Biochemist: The target is the biotin carboxyl carrier protein of acetyl-CoA carboxylase from Alphaproteobacteria: MANKFDINSELVKKLADLLDETGLSEIEFESTGRRIRVARSIGGAVPAVTVASPASAAATPMSPVTSDAESSAEQRRGTPITSPMVGTIFLSPEPGAEPFIQVGDTISEGQTVMLIEAMKTYNPVRATKSGKVVQIFVEDSTPVEFDEELLLVE

The starting nanobody, numbered sequentially, is: QVQLQESGGGLVQAGGSLRLSCAASGNIGLILNSGWYRQAPGKEREFVAGINIFGGTDYADSVKGRFTISRDNAKNTVYLQMNSLKPEDTAVYYCAVKDIGARDYDEPYQYWGQGTQVTVSS

Structural biologist: Every structure and outcome here is computed, and none is confirmed by experiment.

Biochemist: Is L32Y+I53F+I100M predicted to bind more poorly than the running best, our starting design?

Structural biologist: Yes, far more poorly, with no reliable pose. Originally, binder Leu32 rests against target Leu115, Tyr122, Asn123 and Pro124, Ile53 against Tyr122, and Ile100 against Phe100 and Thr112. The new rings may crowd this patch, but no edit is isolated.

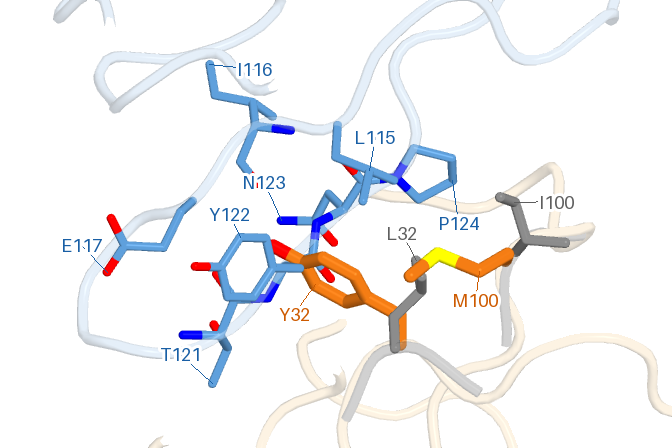
L32Y and I100M with target Leu115, Tyr122 and Pro124; old side chains are gray, new ones orange and target residues blue. Only one of the repeated predictions is pictured each time, with dashes for its possible hydrogen bonds; the discussion ignores those that don't recur across predictions.

Biochemist: Is N33M+F54W+I100H a predicted improvement?

Structural biologist: No, a large step backward, without a trustworthy pose. Binder Asn33 in CDR1 hydrogen-bonds to the backbone of target Tyr122, which methionine's side chain is ill-equipped to do. Changes to the packing of binder Phe54 and Ile100 could also contribute.

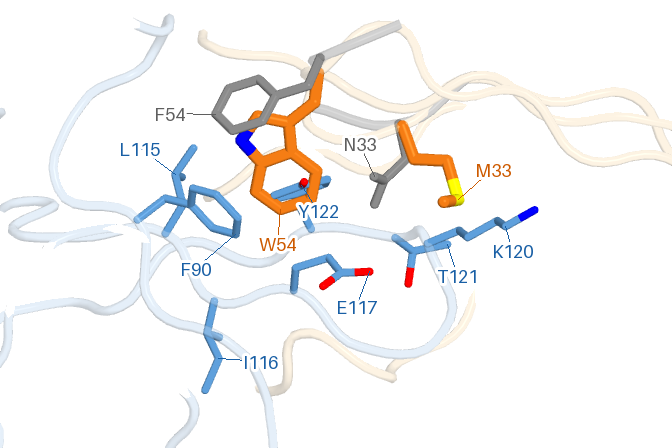
F54W and N33M with target Phe90, Thr121 and Tyr122.

Biochemist: Does N33H+F54R weaken or strengthen predicted binding?

Structural biologist: It weakens it. Binder His33 preserves the backbone bond. In CDR2, Arg54 keeps phenylalanine's contacts with target Phe90, Glu94 and Tyr122, adding Pro95 and a bond to Ser92's backbone. However, binder Tyr105 leaves target Met85, and Pro108 leaves Thr121. Those losses may outweigh the gains.

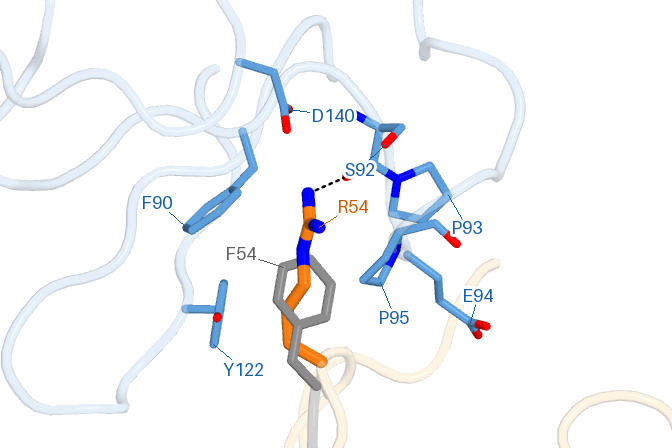
F54R with target Phe90, Ser92, Glu94 and Tyr122.

Biochemist: Could L32Y+I100N+Y105N cost the binder some of its predicted grip?

Structural biologist: Yes, the grip loosens greatly, and the placement becomes uncertain. Binder Tyr105 in CDR3 normally covers target Pro84, Met85, Asn123 and Pro124. The asparagines offer less nonpolar surface, though both designs carrying Tyr32 lose their pose, so it is also suspect.

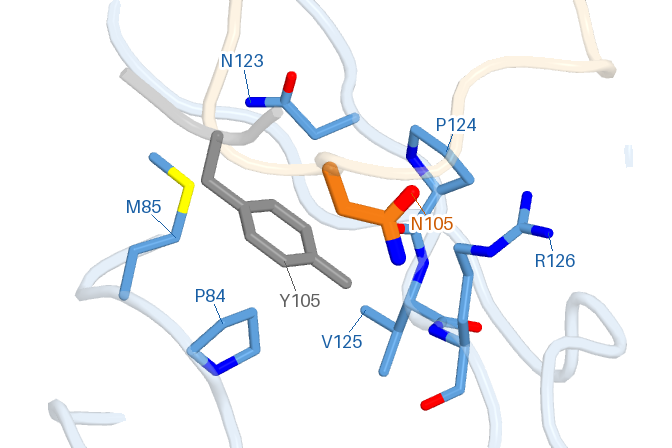
Y105N with target Pro84, Met85, Asn123 and Pro124.

Biochemist: Does N52D+F54R+Y105S tend to improve or spoil modelled binding?

Structural biologist: It tends to spoil it. Binder Asp52 lacks asparagine's hydrogen-bond donor and loses the bond to target Lys120's backbone, while Ser105 only grazes Asn123. Arg54 bonds to the backbone of target Ser92 and Pro93, and salt bridges form with Lys120 and Arg126, but these apparently cannot compensate.

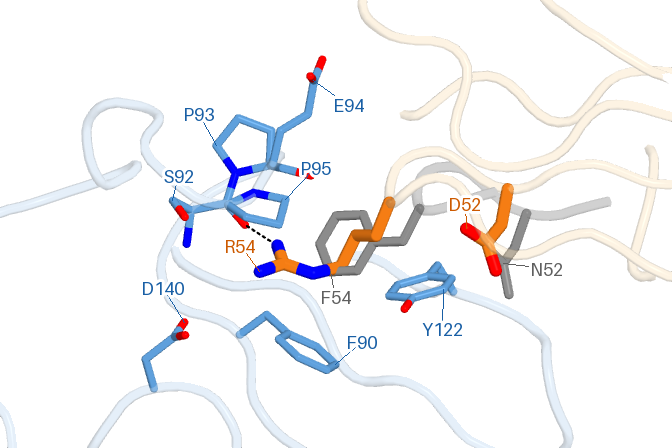
F54R and N52D with target Ser92, Pro93 and Tyr122.

Biochemist: Describe the change in predicted affinity from N52Q+F54E+G101Q.

Structural biologist: It falls sharply. Binder Gln52 and Gln101 retain the bonds to target Lys120 and Arg126, although Thr57 loses its bond to Lys120. Glu54 hydrogen-bonds to target Tyr122 but no longer touches Glu94. Repulsion between those glutamates is a plausible contributor.

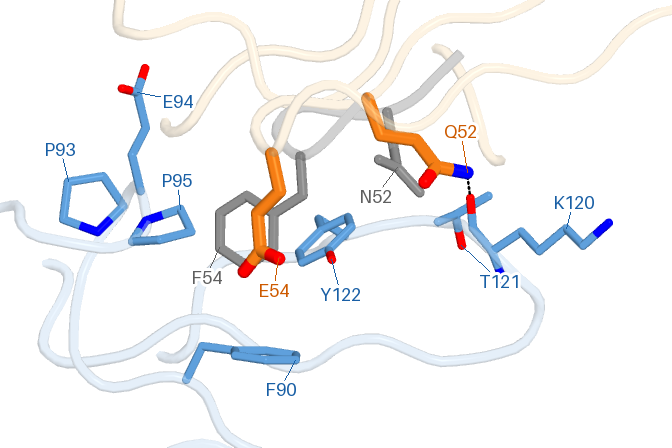
F54E and N52Q with target Glu94, Lys120 and Tyr122.

Biochemist: Is R103F+D104S a poorer binder than the running best in the predictions?

Structural biologist: No, about equivalent, so it is not kept. Binder Arg103 lies against target Arg126, whereas Phe103 finds no lasting partner. Position 104 only brushes target Asn123 either way. Neither original side chain seems essential.

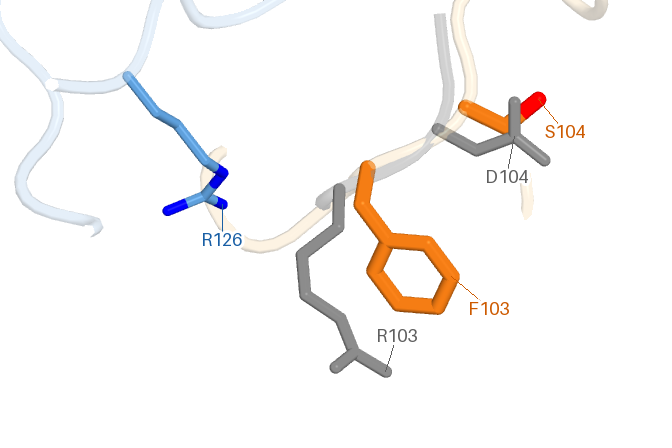
R103F and D104S with target Arg126.

Biochemist: Is L32E+N33K expected to improve on the running best?

Structural biologist: No, it is a major step backward, with no dependable pose. Both CDR1 residues become charged where they meet the target around Tyr122. Burying charges in place of leucine's packing and asparagine's backbone bond is probably costly.

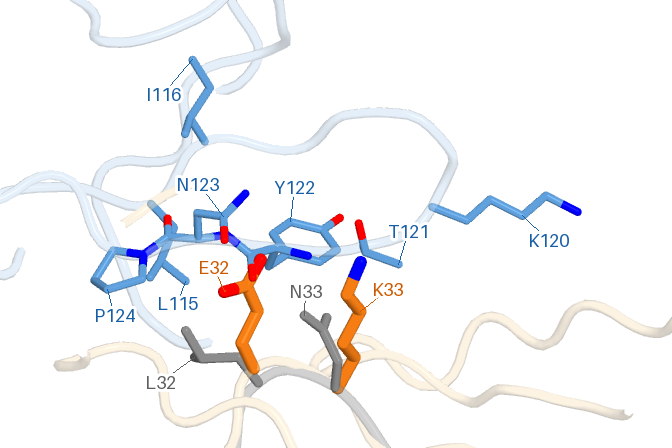
L32E and N33K with target Leu115, Tyr122 and Asn123.

Biochemist: Does I53T+K98L+R103E strengthen or weaken computed binding?

Structural biologist: It weakens it greatly, leaving the pose unresolved. Leucine cannot reproduce binder Lys98's hydrogen bond to target Asn123, and Thr53 offers target Tyr122 less nonpolar surface. Glu103 might suit target Arg126, but any benefit is hidden.

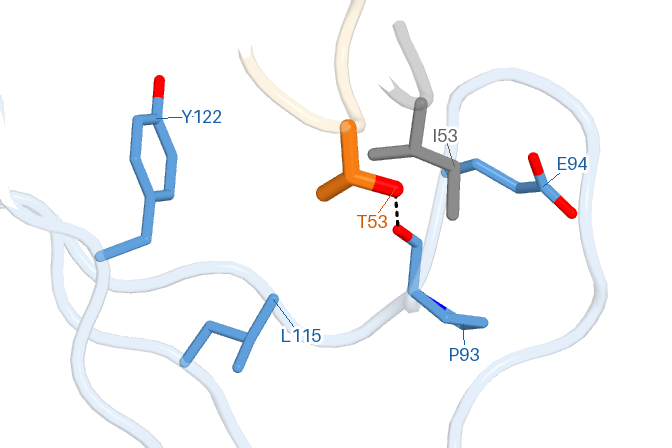
I53T with target Leu115 and Tyr122.

Biochemist: Could N33G+I53Y+F54Y loosen the modelled grip?

Structural biologist: Yes, severely, and no convincing pose emerges. Glycine removes the binder side chain that bonds to target Tyr122's backbone, while position 53 again takes a bulky ring. Either could be responsible, so this says little about Tyr54.

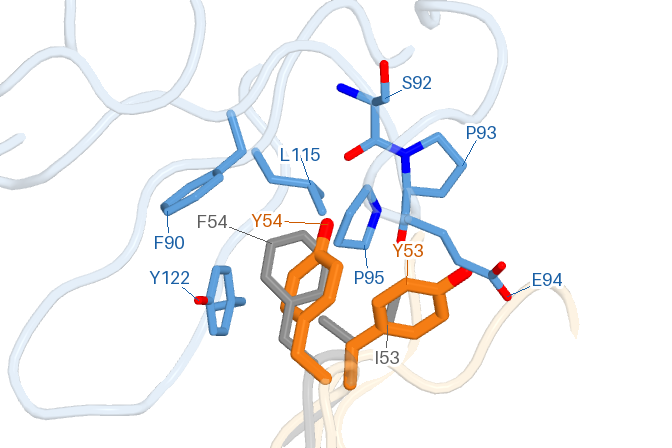
F54Y and I53Y with target Phe90, Leu115 and Tyr122.

Biochemist: Is L32Q+N33L likely to improve or spoil predicted binding?

Structural biologist: It spoils it badly, with no settled pose. The binder now offers a polar group where leucine meets target Leu115, and a nonpolar one where asparagine bonds to Tyr122. The order of those chemistries seems to matter.

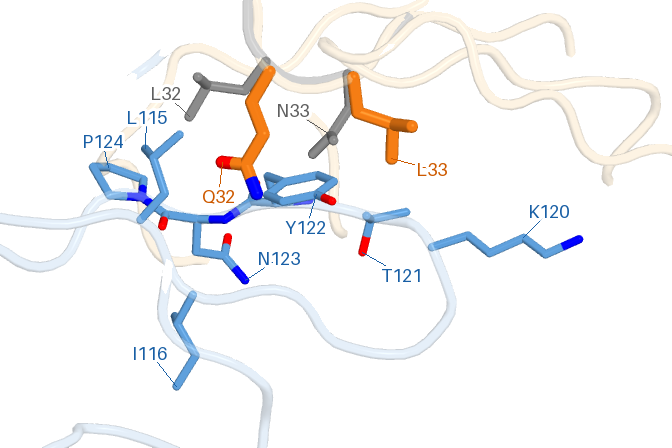
L32Q and N33L with target Leu115, Thr121 and Tyr122.

Biochemist: How does predicted affinity change with L30I+F54W?

Structural biologist: It falls. Binder position 30 just skims target Pro93 before and after. Trp54 keeps phenylalanine's partners, reaches target Pro95 and bonds to Pro93's backbone. These contacts do not explain the decline.

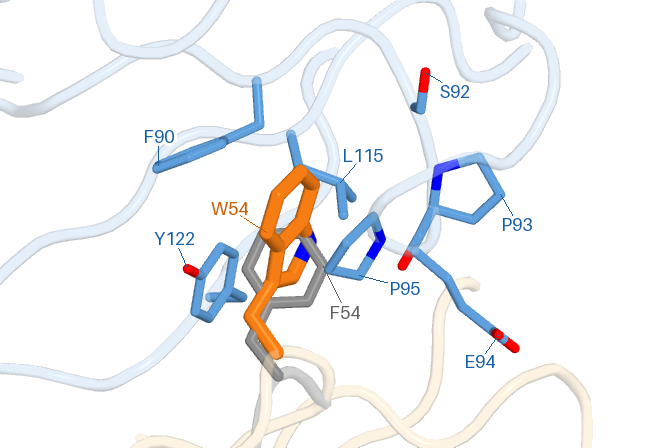
F54W with target Phe90, Pro93, Pro95 and Tyr122.

Biochemist: Is F54Y+D106L predicted to be a poorer binder?

Structural biologist: No, a better one, and it becomes the running best. Binder Tyr54 keeps a ring against target Phe90, Glu94 and Tyr122, adds Pro93 and Pro95, and bonds to Ser92's backbone, presumably through its hydroxyl. Binder Asp58 gains a salt bridge with target Lys120. Position 106 has no stable contact either way, so tyrosine is the likelier cause, though it is not isolated.

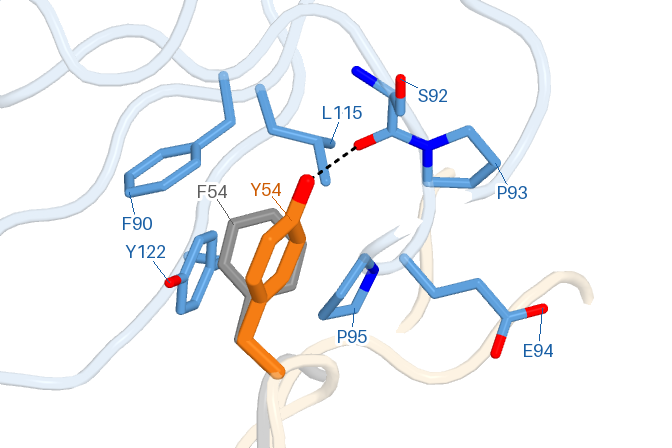
F54Y with target Phe90, Ser92, Pro95 and Tyr122.

Biochemist: Is I53V+R103P+Y105P a predicted improvement on that running best?

Structural biologist: Yes, and all three edits carry forward. Binder Val53 keeps target Tyr122 but gives up Pro93 and Leu115. Pro105 abandons most of tyrosine's contacts, including its bond to target Pro124's backbone. Pro103 removes a positive charge near target Arg126, though removing it in R103F+D104S brings no gain. The prolines may stiffen CDR3 in a useful shape; the contacts alone do not account for this result.

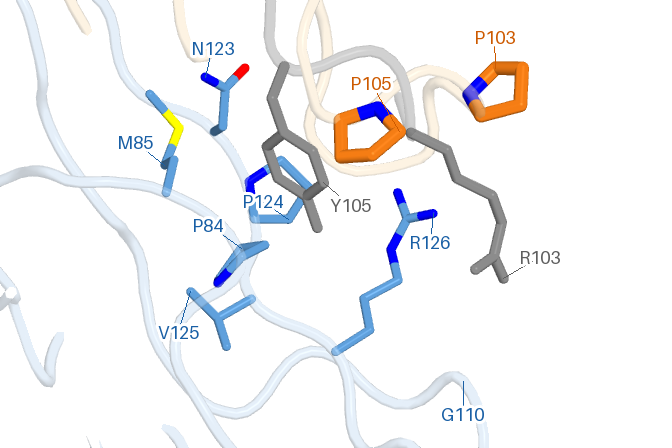
Y105P and R103P with target Asn123, Pro124 and Arg126.

Biochemist: Does N33F+Y54R weaken or strengthen expected binding?

Structural biologist: It weakens it drastically, leaving no credible pose. Phe33 cannot make asparagine's side-chain bond to target Tyr122. Earlier designs with binder Arg54 hold a pose, which points toward Phe33 as the larger problem.

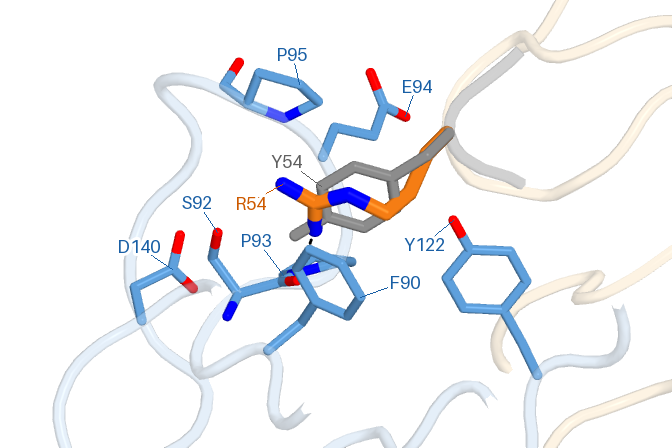
Y54R with target Phe90, Ser92, Glu94 and Tyr122.

Biochemist: Could L32E+Y54W cost some predicted grip?

Structural biologist: Yes, a great deal, and the pose is again uncertain. Binder Glu32 puts a charge where leucine meets target Leu115 and Tyr122. That is the likelier disruption, since Trp54 holds a pose in L30I+F54W.

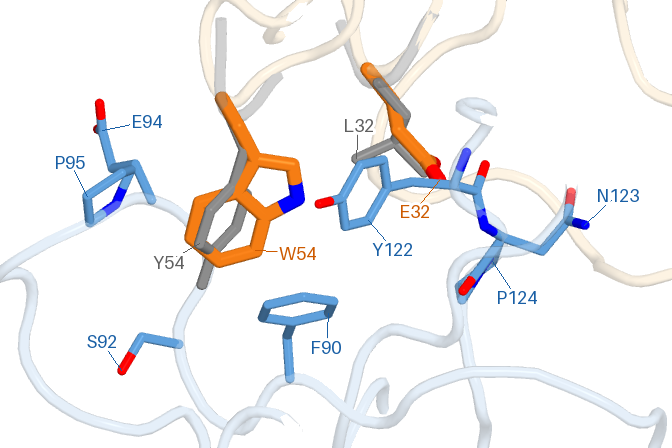
Y54W and L32E with target Phe90, Tyr122 and Asn123.

Biochemist: Does V53I+Y54R+L106D tend to improve or spoil computed binding?

Structural biologist: It tends to spoil it. Binder Ile53 adds target Pro93 and Glu94, Asp106 grazes Pro84 and Met85, and Arg54 keeps all of tyrosine's partners, including the Ser92 bond. No lost contact explains the drop, although a flexible arginine may fit less well than a ring.

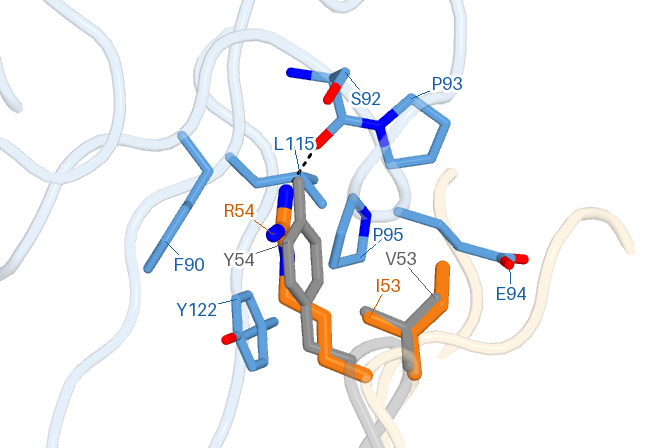
Y54R and V53I with target Phe90, Ser92, Glu94 and Tyr122.

Biochemist: Which design is best overall?

Structural biologist: The one carrying I53V+F54Y+R103P+Y105P+D106L, predicted to bind far better than the start, with a confidently modelled interface: QVQLQESGGGLVQAGGSLRLSCAASGNIGLILNSGWYRQAPGKEREFVAGINVYGGTDYADSVKGRFTISRDNAKNTVYLQMNSLKPEDTAVYYCAVKDIGAPDPLEPYQYWGQGTQVTVSS

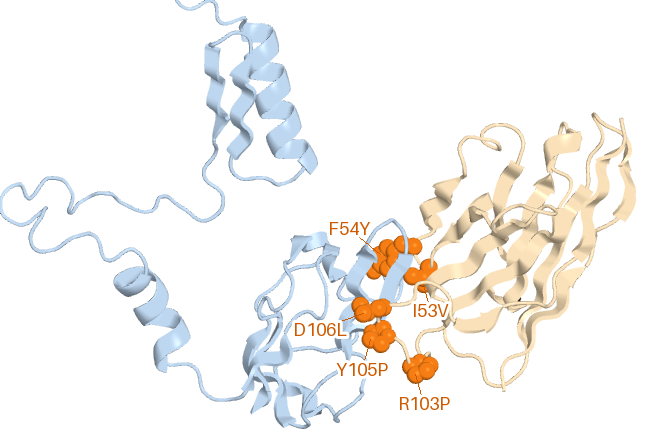
The final complex, with the target pale blue, the binder pale orange and the changed side chains as orange spheres.

Biochemist: What does this target want from a binder?

Structural biologist: The predictions favor a binder gathered around target Tyr122. That means nonpolar Leu32 against Leu115 and Tyr122, Asn33 bonding to Tyr122's backbone, and a compact aliphatic residue at 53. At 54 they favor tyrosine, which packs on target Phe90 while bonding to Ser92's backbone.

Around that center, binder Asn52 and Thr57 bond to target Lys120, Lys98 bonds to Asn123, Ile100 packs against Phe100 and Thr112, and the CDR3 backbone bonds to Arg126. Prolines fit at 103 and 105 despite little contact.

The predictions disfavor designs with polar or aromatic residues at 32, replacements for Asn33, rings at 53, or charges or tryptophan at 54. These edits all come in combinations, so individual blame is inferred. Extra contacts alone do not ensure better predicted binding.